# Recognition of a Lipoyl Domain by a Nanobody: A Case Study in Side-Chain Replacement

## The target and its site

The target was a lipoyl domain-containing protein from *Actinomadura*, possibly one domain of a longer chain. Lipoyl domains are small folds that carry a lipoyl cofactor on a lysine. Structures and outcomes alike were computed, not measured in an experiment, so every statement about binding here is a prediction.

Target sequence: MESALVPLVVPQLGTAMDEVAVSRWLVQVGDAVRRGDPVVEIEAAKATSELEAPVDGVVTAIHVAEDAEIEVGQLLAEFEDRS

The binder was a nanobody, a single antibody domain that recognizes its partner mainly through three loops, CDR1 to CDR3.

Starting binder sequence: QVQLQESGGGLVQAGGSLRLSCAASGNTSSINIMGWYRQAPGKERELVASIASGGATTYADSVKGRFTISRDNAKNTVYLQMNSLKPEDTAVYYCAALRLRSDDNPLLGFVGYVYWGQGTQVTVSS

In silico complex, binder last:
């Protein structure tokens, strides 16, 4: 019944995911987003990727600071689905 | 279907400790993250702590240094050690298990479902 929460986790972007970090957040808690909007920039394996909002909704939590080292599968943020 | 069974809640004096347990059963093969959320009356449910199958943890700022999450992957069980409890920690604590699946577009993150336990009351008296 309660399934409005949508997690954003660190994806596997390549075969070597050592030393992955949040570069910067592009949103803050309370921001409205559309599915596909860039929300966080991560650095992995000499590359920068922007993770995108998984739903139309609102950013409800950000759990990891900029520059923090992160791992594949780690929970980064949460959204409320407003679609 | 996944079933979550919480235990360990109760009434405790401020400064005290409690240890919560949550065992997952059923179709658990794709559960990648387990954790604890809490909800005080009139407030939104908020993350307390989560732990990935690989051991990566996330804590709410309000509990860092006081709470420790741990996981037994073989038993699909997660534990929350709560020390130095404060009245502000009073809430119903819900175990959560996040089933994550790959998306065709990895930049959208994993599409997933959250399974919830029934909750266990933690009351911290002053």
């Amino acid at each position: 019944m309660e399934s409005a929460l949508v997690p954003l986790v660190v994806p596997q972007l390549g075969t070597a995911m050592d030393e992955v970090a949040v570069s910067r957040w592009l949103v803050q808690v309370g921001d409205a987003v559309r599915r596909g909007d860039p929300v966080v920039e991560i650095e992995a394996a000499k590359a920068t990727s922007e993770l995108e909002a998984p739903v139309d909704g609102v950013v409800t939590a950000i759990h990891v600071a900029e520059d923090a080292e992160i791992e594949v599968g780690q929970l980064l943020a949460e959204f409320e689905d407003r679609s | 279907q996944v079933q979550l069974q919480e235990s360990g809640g109760g009434l405790v004096q401020a400064g005290g400790s409690l240890r919560l347990s949550c065992a997952a059963s059923g179709n658990t093969s794709s559960i990648n993250i387990m954790g604890w959320y809490r909800q005080a009356p009139g407030k939104e449910r908020e993350l307390v702590a989560s732990i990935a199958s690989g051991g990566a943890t996330t804590y709410a700022d309000s509990v860092k240094g006081r709470f420790t999450i741990s996981r037994d992957n073989a038993k699909n069980t997660v534990y929350l050690q709560m020390n130095s409890l404060k009245p502000e920690d009073t809430a119903v604590y819900y175990c959560a298990a996040l089933r994550l699946r790959s998306d065709d577009n990895p930049l959208l993150g994993f599409v997933g479902y959250v399974y919830w336990g029934q909750g266990t009351q933690v009351t911290v008296s002053s």

Residues are numbered sequentially along each chain, not by an antibody scheme.

The site combined a nonpolar strand, L5 to V9, with a second strand, S49 to E52, and surrounding loops. Target residues P11, L13 and L75 added nonpolar surface, while E52, E71 and E78 brought negative charge and R35 positive charge. The target as a whole is rich in acidic residues. In the starting model, binder CDR2 lay near target H63, E71, Q74 and L75, and CDR3 crossed P7, V9, L13, R35 and E52. Binder I33, in CDR1, rested on V9, and the framework residues Y37 and W116 both met L5.

## CDR2 and CDR3 across the site

It seemed that T58A + L107I, when placed in the starting design, was unfavorable to predicted binding, and the start remained the running best. T58, in CDR2, had packed against target H63 and used its side chain to hydrogen-bond the backbone of L75. L107, in CDR3, had packed on E52 and shared a backbone-to-backbone hydrogen bond with it. The model gave no dependable placement for either new residue. Alanine lacks the hydroxyl that threonine offered L75, which may explain part of the loss, but the pair was not separated.

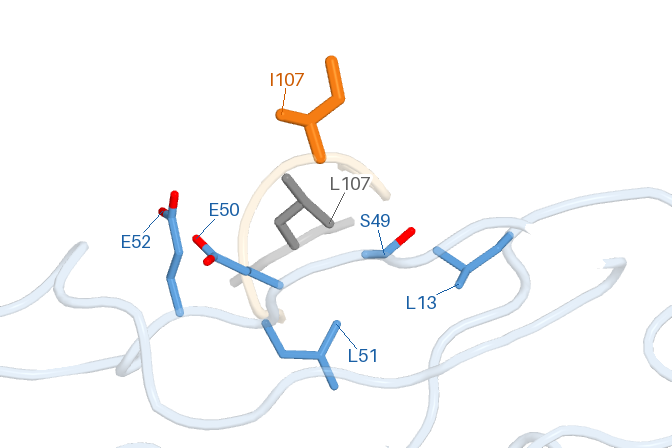
Close-up of L107I near target residues L13, S49, E50, L51 and E52, with the old side chain in gray, the new one in orange and the target's residues in blue. Dashes in these pictures mark polar contacts in a single prediction; some don't hold up in repeat predictions, and the text doesn't count them.

Computationally, the binder carrying L98V + L108N bound unfavorably compared with the running best, so neither replacement was kept. Both positions are in CDR3: L98 had packed on target P7, and L108 on R35 and E52. The new contacts could not be read reliably. Valine is smaller than leucine and may have covered P7 less well, though the asparagine could equally have contributed.

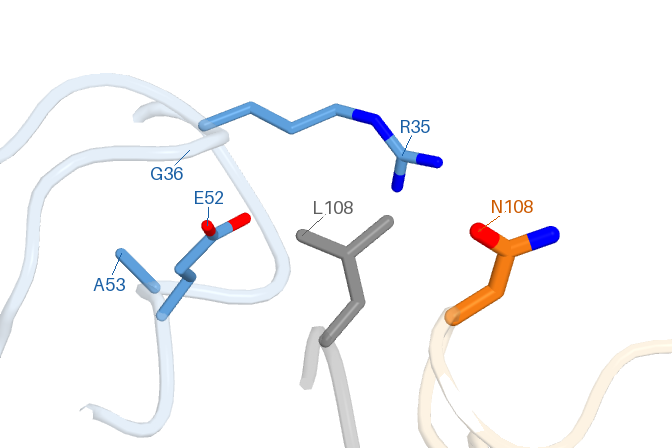
Close-up of L108N, laid onto the earlier design's pose, near target residues R35, G36, E52 and A53.

For the A56I + N105Y variant, the interface with the target was predicted to bind worse, and the running best stood. A56, in CDR2, had nestled against target E71 and Q74, whereas N105, in CDR3, had only grazed E52. Neither replacement settled into a trustworthy position. Isoleucine is much bulkier than alanine and may have been crowded beside E71 and Q74, but the effect of N105Y cannot be excluded.

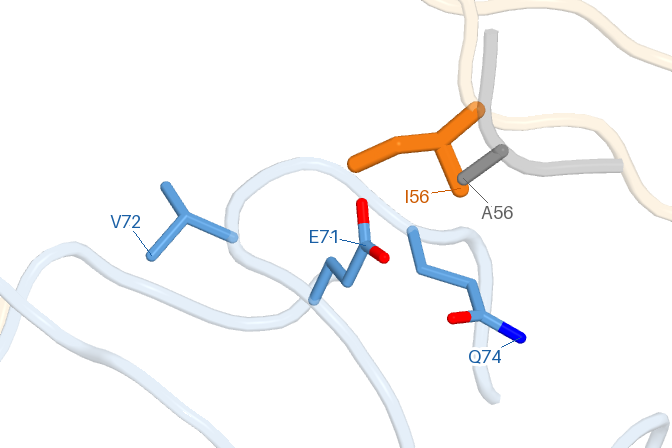
Close-up of A56I near target residues E71, V72 and Q74.

## CDR1 and the body of CDR3

What I33Y + L107F did, basically, was leave predicted binding as it was; the pair was not carried forward. In CDR1, Y33 packed on target L75 where I33 had met V9. In CDR3, F107 packed on L13 and S49 and kept the backbone bond to E52. Elsewhere, the backbones of binder G55 and A56 gained hydrogen bonds to E71, and L98 reached V9, while T58 lost its bond to L75 and P106 its packing on L13. These gains and losses may have offset one another.

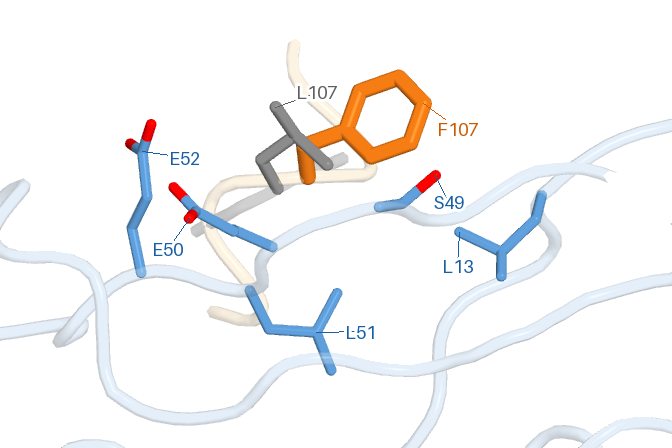
Close-up of L107F near target residues L13, S49, E50, L51 and E52.

Entry — L100F, binder against the target: no predicted change from the running best, which was retained. L100, in CDR3, had only brushed target V9; the larger phenylalanine packed on it properly. The contacts do not explain why this apparent gain brought no benefit.

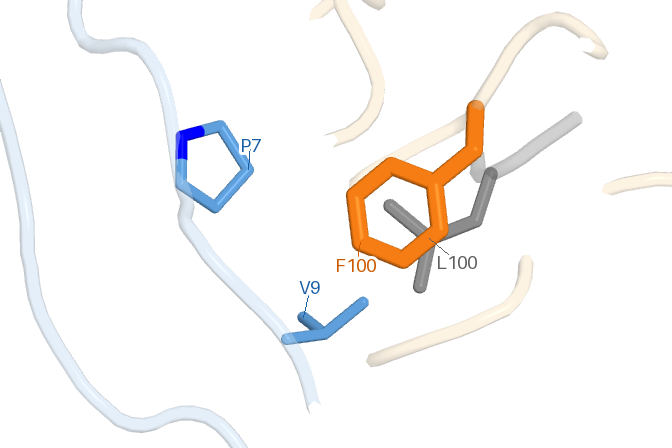
Close-up of L100F near target residues P7 and V9.

Relative to the running best, T58N + L108S did not alter the predicted association with the target, and the earlier design was kept. T58 had contacted H63 and the backbone of L75 from CDR2; L108 had packed on R35 and E52 from CDR3. No reliable contacts could be assigned to N58 or S108. Asparagine, like threonine, is polar and uncharged, which may be why position 58 accepted it in this combination.

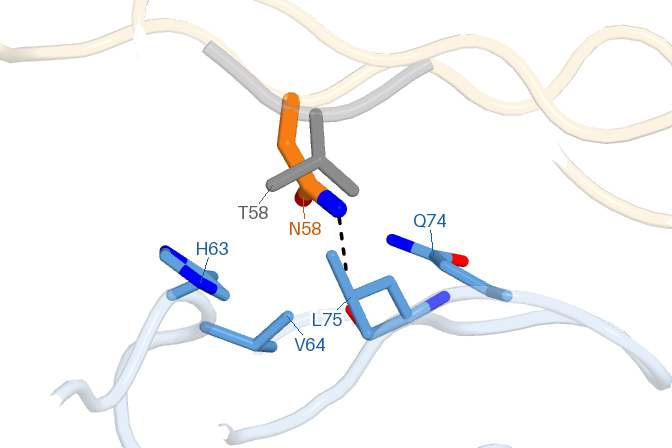
Close-up of T58N near target residues H63, V64, Q74 and L75.

It seemed that L98D + S102D, when placed in the running best, was unfavorable to predicted binding, and it was set aside. In CDR3, L98 had packed on target P7, while S102 had held no lasting contact. Neither aspartate could be placed with confidence. Putting a charged group where leucine had met nonpolar P7 was a likely cost, though the second aspartate may have added to it.

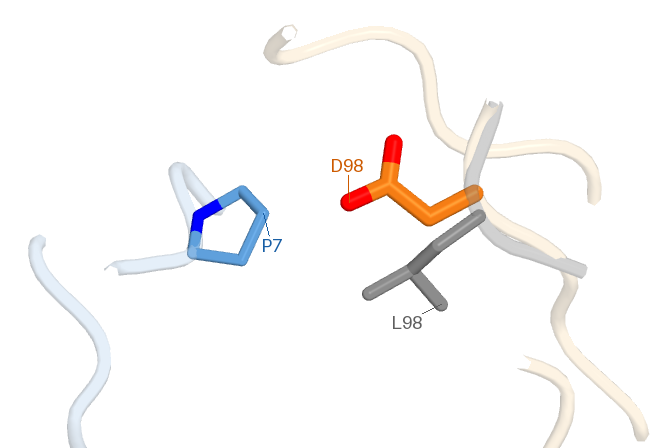
Close-up of L98D, laid onto the earlier design's pose, near target residue P7.

Computationally, the binder carrying L108F bound comparably to the running best, and the leucine was retained. In CDR3, L108 had packed on target R35 and E52; F108 kept E52 but exchanged R35 for G36. Both side chains are nonpolar, and the larger ring appeared to replace one contact with another without a net gain.

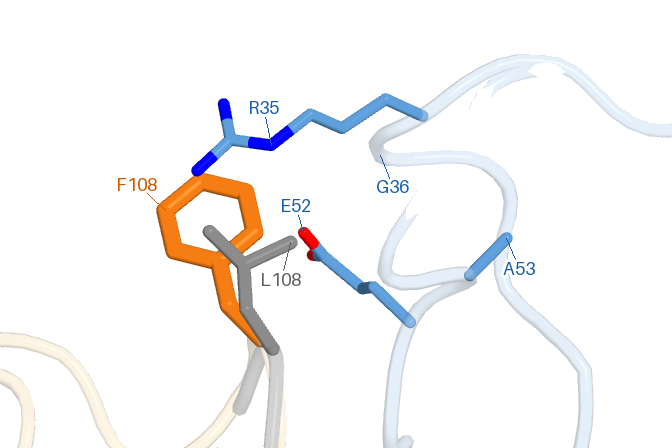
Close-up of L108F near target residues R35, G36, E52 and A53.

## The CDR2 turn and its partners

For the G54A variant, the interface with the target was predicted to bind no differently, so the running best was unchanged. G54 sat in CDR2 without a steady target contact, and A54 made none either. The addition of a single methyl group away from the target fits the neutral result.

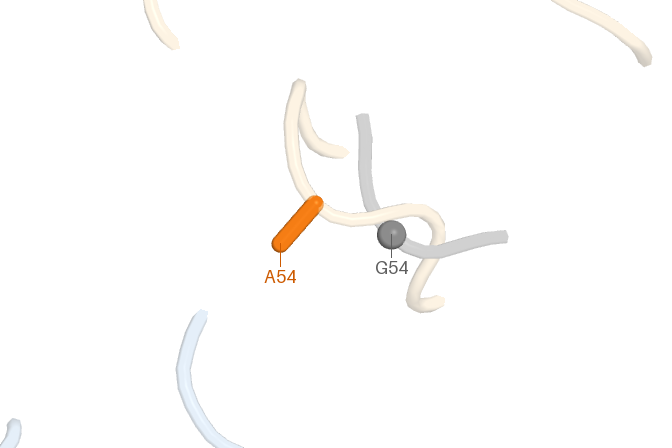
Close-up of G54A, with no target residue close enough to be drawn.

What T58D did, basically, was reduce predicted binding, and T58 was kept. This CDR2 threonine had packed on target H63 and hydrogen-bonded the backbone of L75 through its side chain; D58 had no dependable placement. Because similarly sized but uncharged asparagine had been tolerated here alongside L108S, the negative charge of aspartate was the likelier problem.

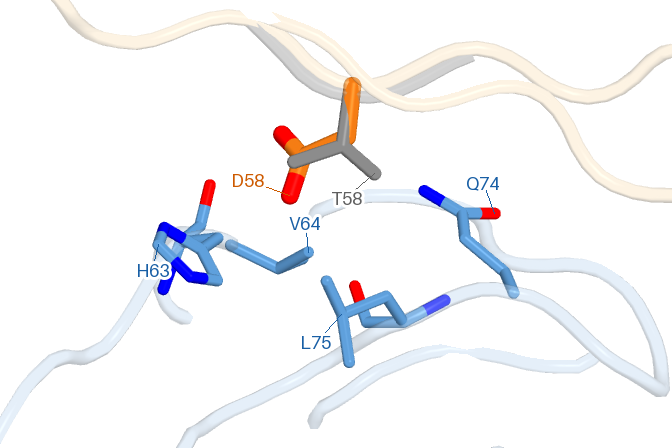
Close-up of T58D, laid onto the earlier design's pose, near target residues H63, V64, Q74 and L75.

Entry — G54L + L98F, binder against the target: a predicted improvement on the running best, and both replacements were carried forward. In CDR3, L98 had packed on P7; F98 packed on both L5 and P7. L54, in CDR2, still lacked a steady target contact, while D103 elsewhere in CDR3 gained a salt bridge with R35. The larger nonpolar surface of phenylalanine probably suited L5 and P7, but the contribution of G54L remained unresolved.

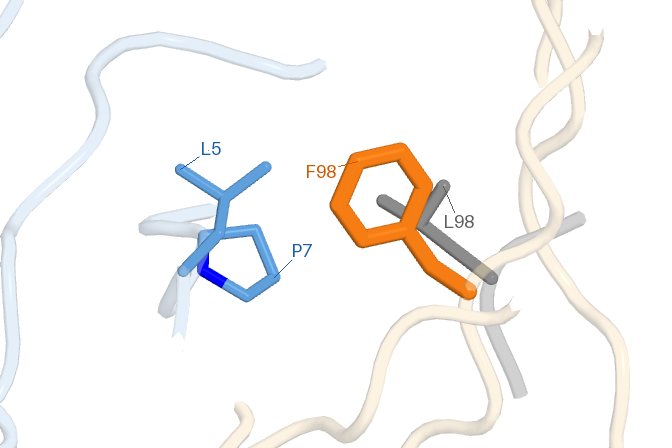
Close-up of L98F near target residues L5 and P7.

Relative to the running best, T57K + F110Q greatly strengthened the predicted association with the target, and the pair entered the new running best. K57, in CDR2, retained the backbone hydrogen bond to Q74 that T57 had made. In CDR3, F110 had packed on V9, while Q110 only skimmed V6, P7, V9 and P54. G109 gained a backbone-to-backbone bond with E52, but L107 and L108 lost their packing on that residue. These contacts do not account for so large a gain. Lysine's positive charge may have suited the acidic target, but the pair left credit undivided.

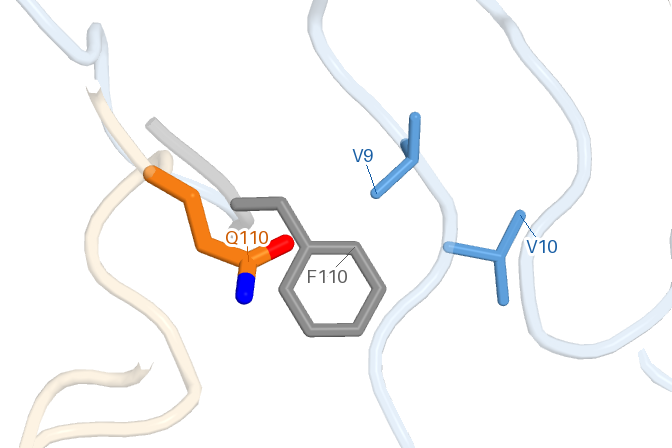
Close-up of F110Q near target residues V9 and V10.

It seemed that K57Y, when placed in the running best, was strongly unfavorable to predicted binding, so lysine was retained. Y57 kept the same backbone hydrogen bond to target Q74, so that bond cannot explain the large loss. Removal of lysine's positive charge is a plausible cause. The result favored lysine over tyrosine at this CDR2 position, without showing how much lysine had gained over the original threonine.

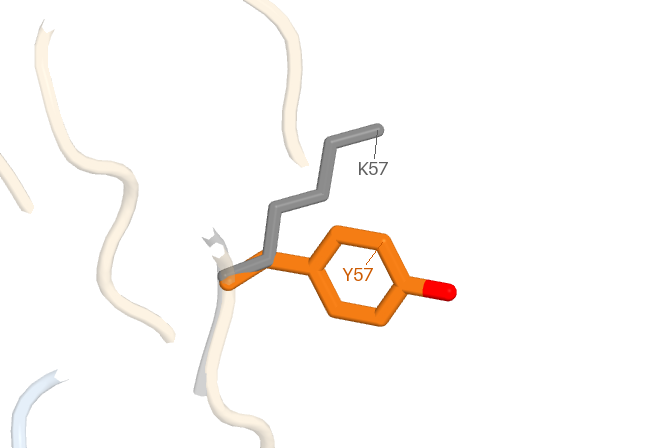
Close-up of K57Y, with no target residue close enough to be drawn.

## CDR2, the CDR3 arm and CDR1

Computationally, the binder carrying A56E + L107S bound far less favorably than the running best, and neither replacement was kept. In CDR2, A56 had packed on target E71 and Q74. In CDR3, L107 had packed on L13 while sharing a backbone bond with E52. No reliable pose showed what replaced these contacts. Glutamate beside E71 would bring like charges together, a probable penalty, but the loss of leucine at 107 was tested at the same time.

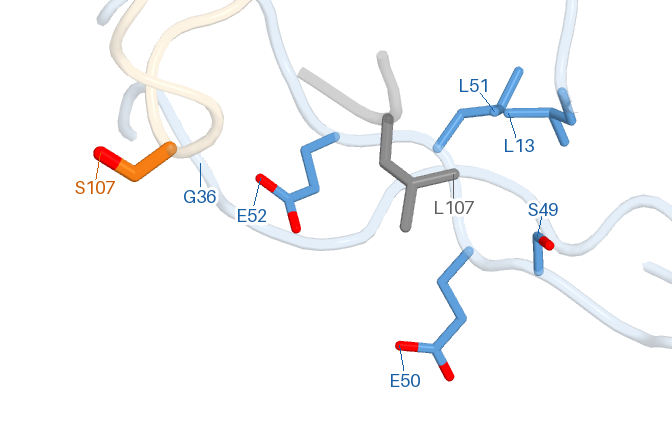
Close-up of L107S, laid onto the earlier design's pose, near target residues L13, G36, S49, E50, L51 and E52.

For the Y59E variant, the interface with the target was predicted to bind no differently, and Y59 stayed. This CDR2 residue had no steady target contact before or after the replacement. Its apparent separation from the target may explain why even a new negative charge had little effect.

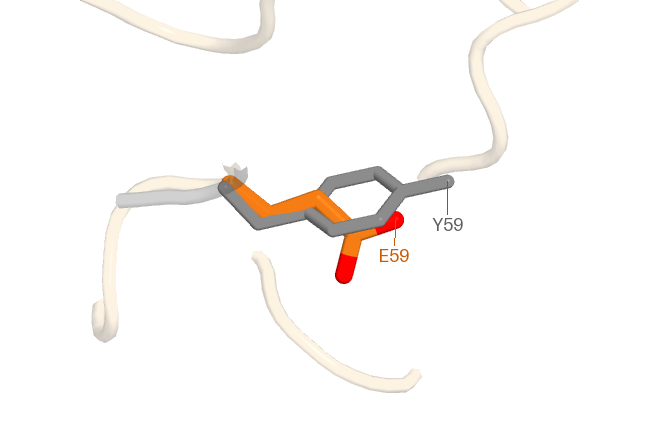
Close-up of Y59E, with no target residue close enough to be drawn.

What L108H + V114T did, basically, was leave predicted binding as it was, and the running best was kept. In CDR3, L108 had packed on R35, whereas H108 merely skimmed E52, A53 and P54. V114 had packed on S3; T114 instead hydrogen-bonded the backbone of L5 through its side chain. P106 gained packing on P11 and L107 on S49, but D103 lost its salt bridge with R35 and G109 its backbone bond with E52. The exchanges may have balanced.

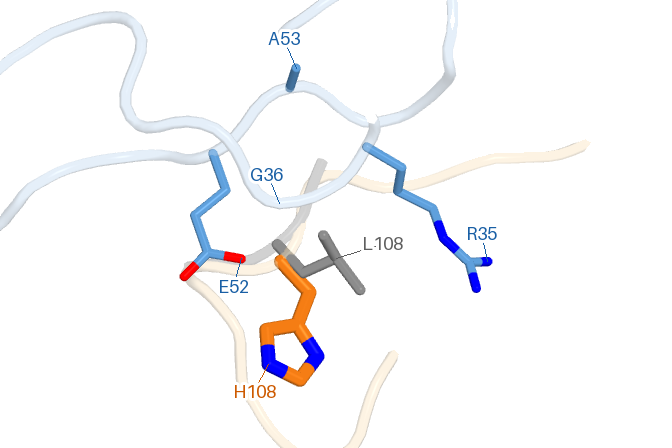
Close-up of L108H near target residues R35, G36, E52 and A53.

Entry — I33L, binder against the target: a predicted improvement on the running best, and the replacement was adopted. I33, in CDR1, had packed on V9; L33 packed on P7 and L75 instead. The two side chains are equally nonpolar and alike in size, so the benefit probably came from leucine's different shape, which let it meet other nonpolar neighbors.

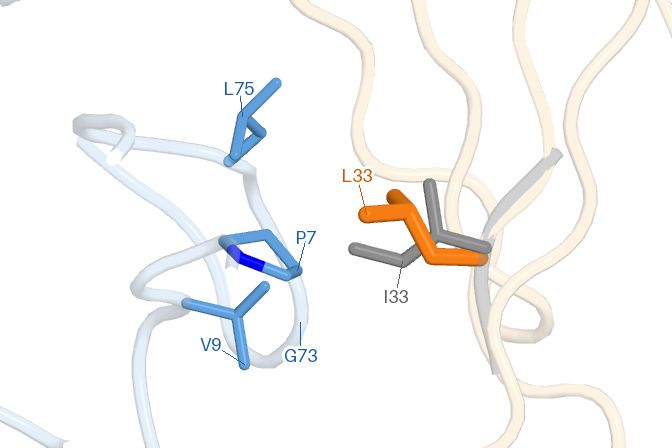
Close-up of I33L near target residues P7, V9, G73 and L75.

## The assembled interface

The overall best design combined I33L, G54L, T57K, L98F and F110Q, and was predicted to bind far better than the start.

Final binder sequence: QVQLQESGGGLVQAGGSLRLSCAASGNTSSINLMGWYRQAPGKERELVASIASLGAKTYADSVKGRFTISRDNAKNTVYLQMNSLKPEDTAVYYCAAFRLRSDDNPLLGQVGYVYWGQGTQVTVSS

Its interface was modelled with confidence. L33 and F98 covered target P7, with L33 also meeting L75 and F98 meeting L5. T58 held H63 and the backbone of L75, A56 rested on E71 and Q74, and L107 joined L13 and E52.

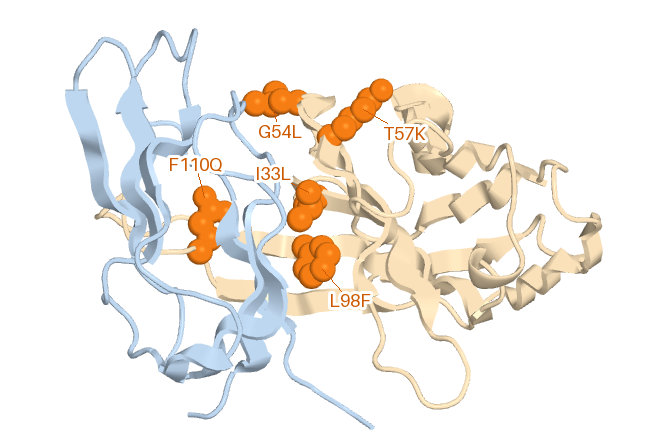
The whole final complex, with the target in pale blue, the binder in pale orange and the side chains that differ from the start as orange spheres.

## What this target wants from a binder

The predictions favored nonpolar side chains over the surface formed by target L5, P7 and L75. Binder position 98 appeared to want a large one: phenylalanine featured in an improved pair, while valine and aspartate featured in weaker ones. At position 33, leucine was favored over isoleucine on its own evidence.

CDR2 called for more selective chemistry. Position 57 favored lysine strongly over tyrosine, and position 58 favored a polar, uncharged residue, with threonine the safest choice. Small alanine was the best residue tried at 56, although both alternatives there were tested in pairs. Acidic replacements at 56, 58 and 98 all accompanied losses, so negative charge is best avoided at these contacts; Y59E suggested that it matters less away from them.

At 107, keeping leucine was the cautious choice, since isoleucine and serine appeared in weaker pairs and phenylalanine in a neutral one. Position 108 was more forgiving, and L100F and G54A offered no predicted advantage. The separate values of G54L and F110Q remained open. Overall, the predictions favor a fitted nonpolar core, a lysine at 57 and an uncharged polar contact at 58.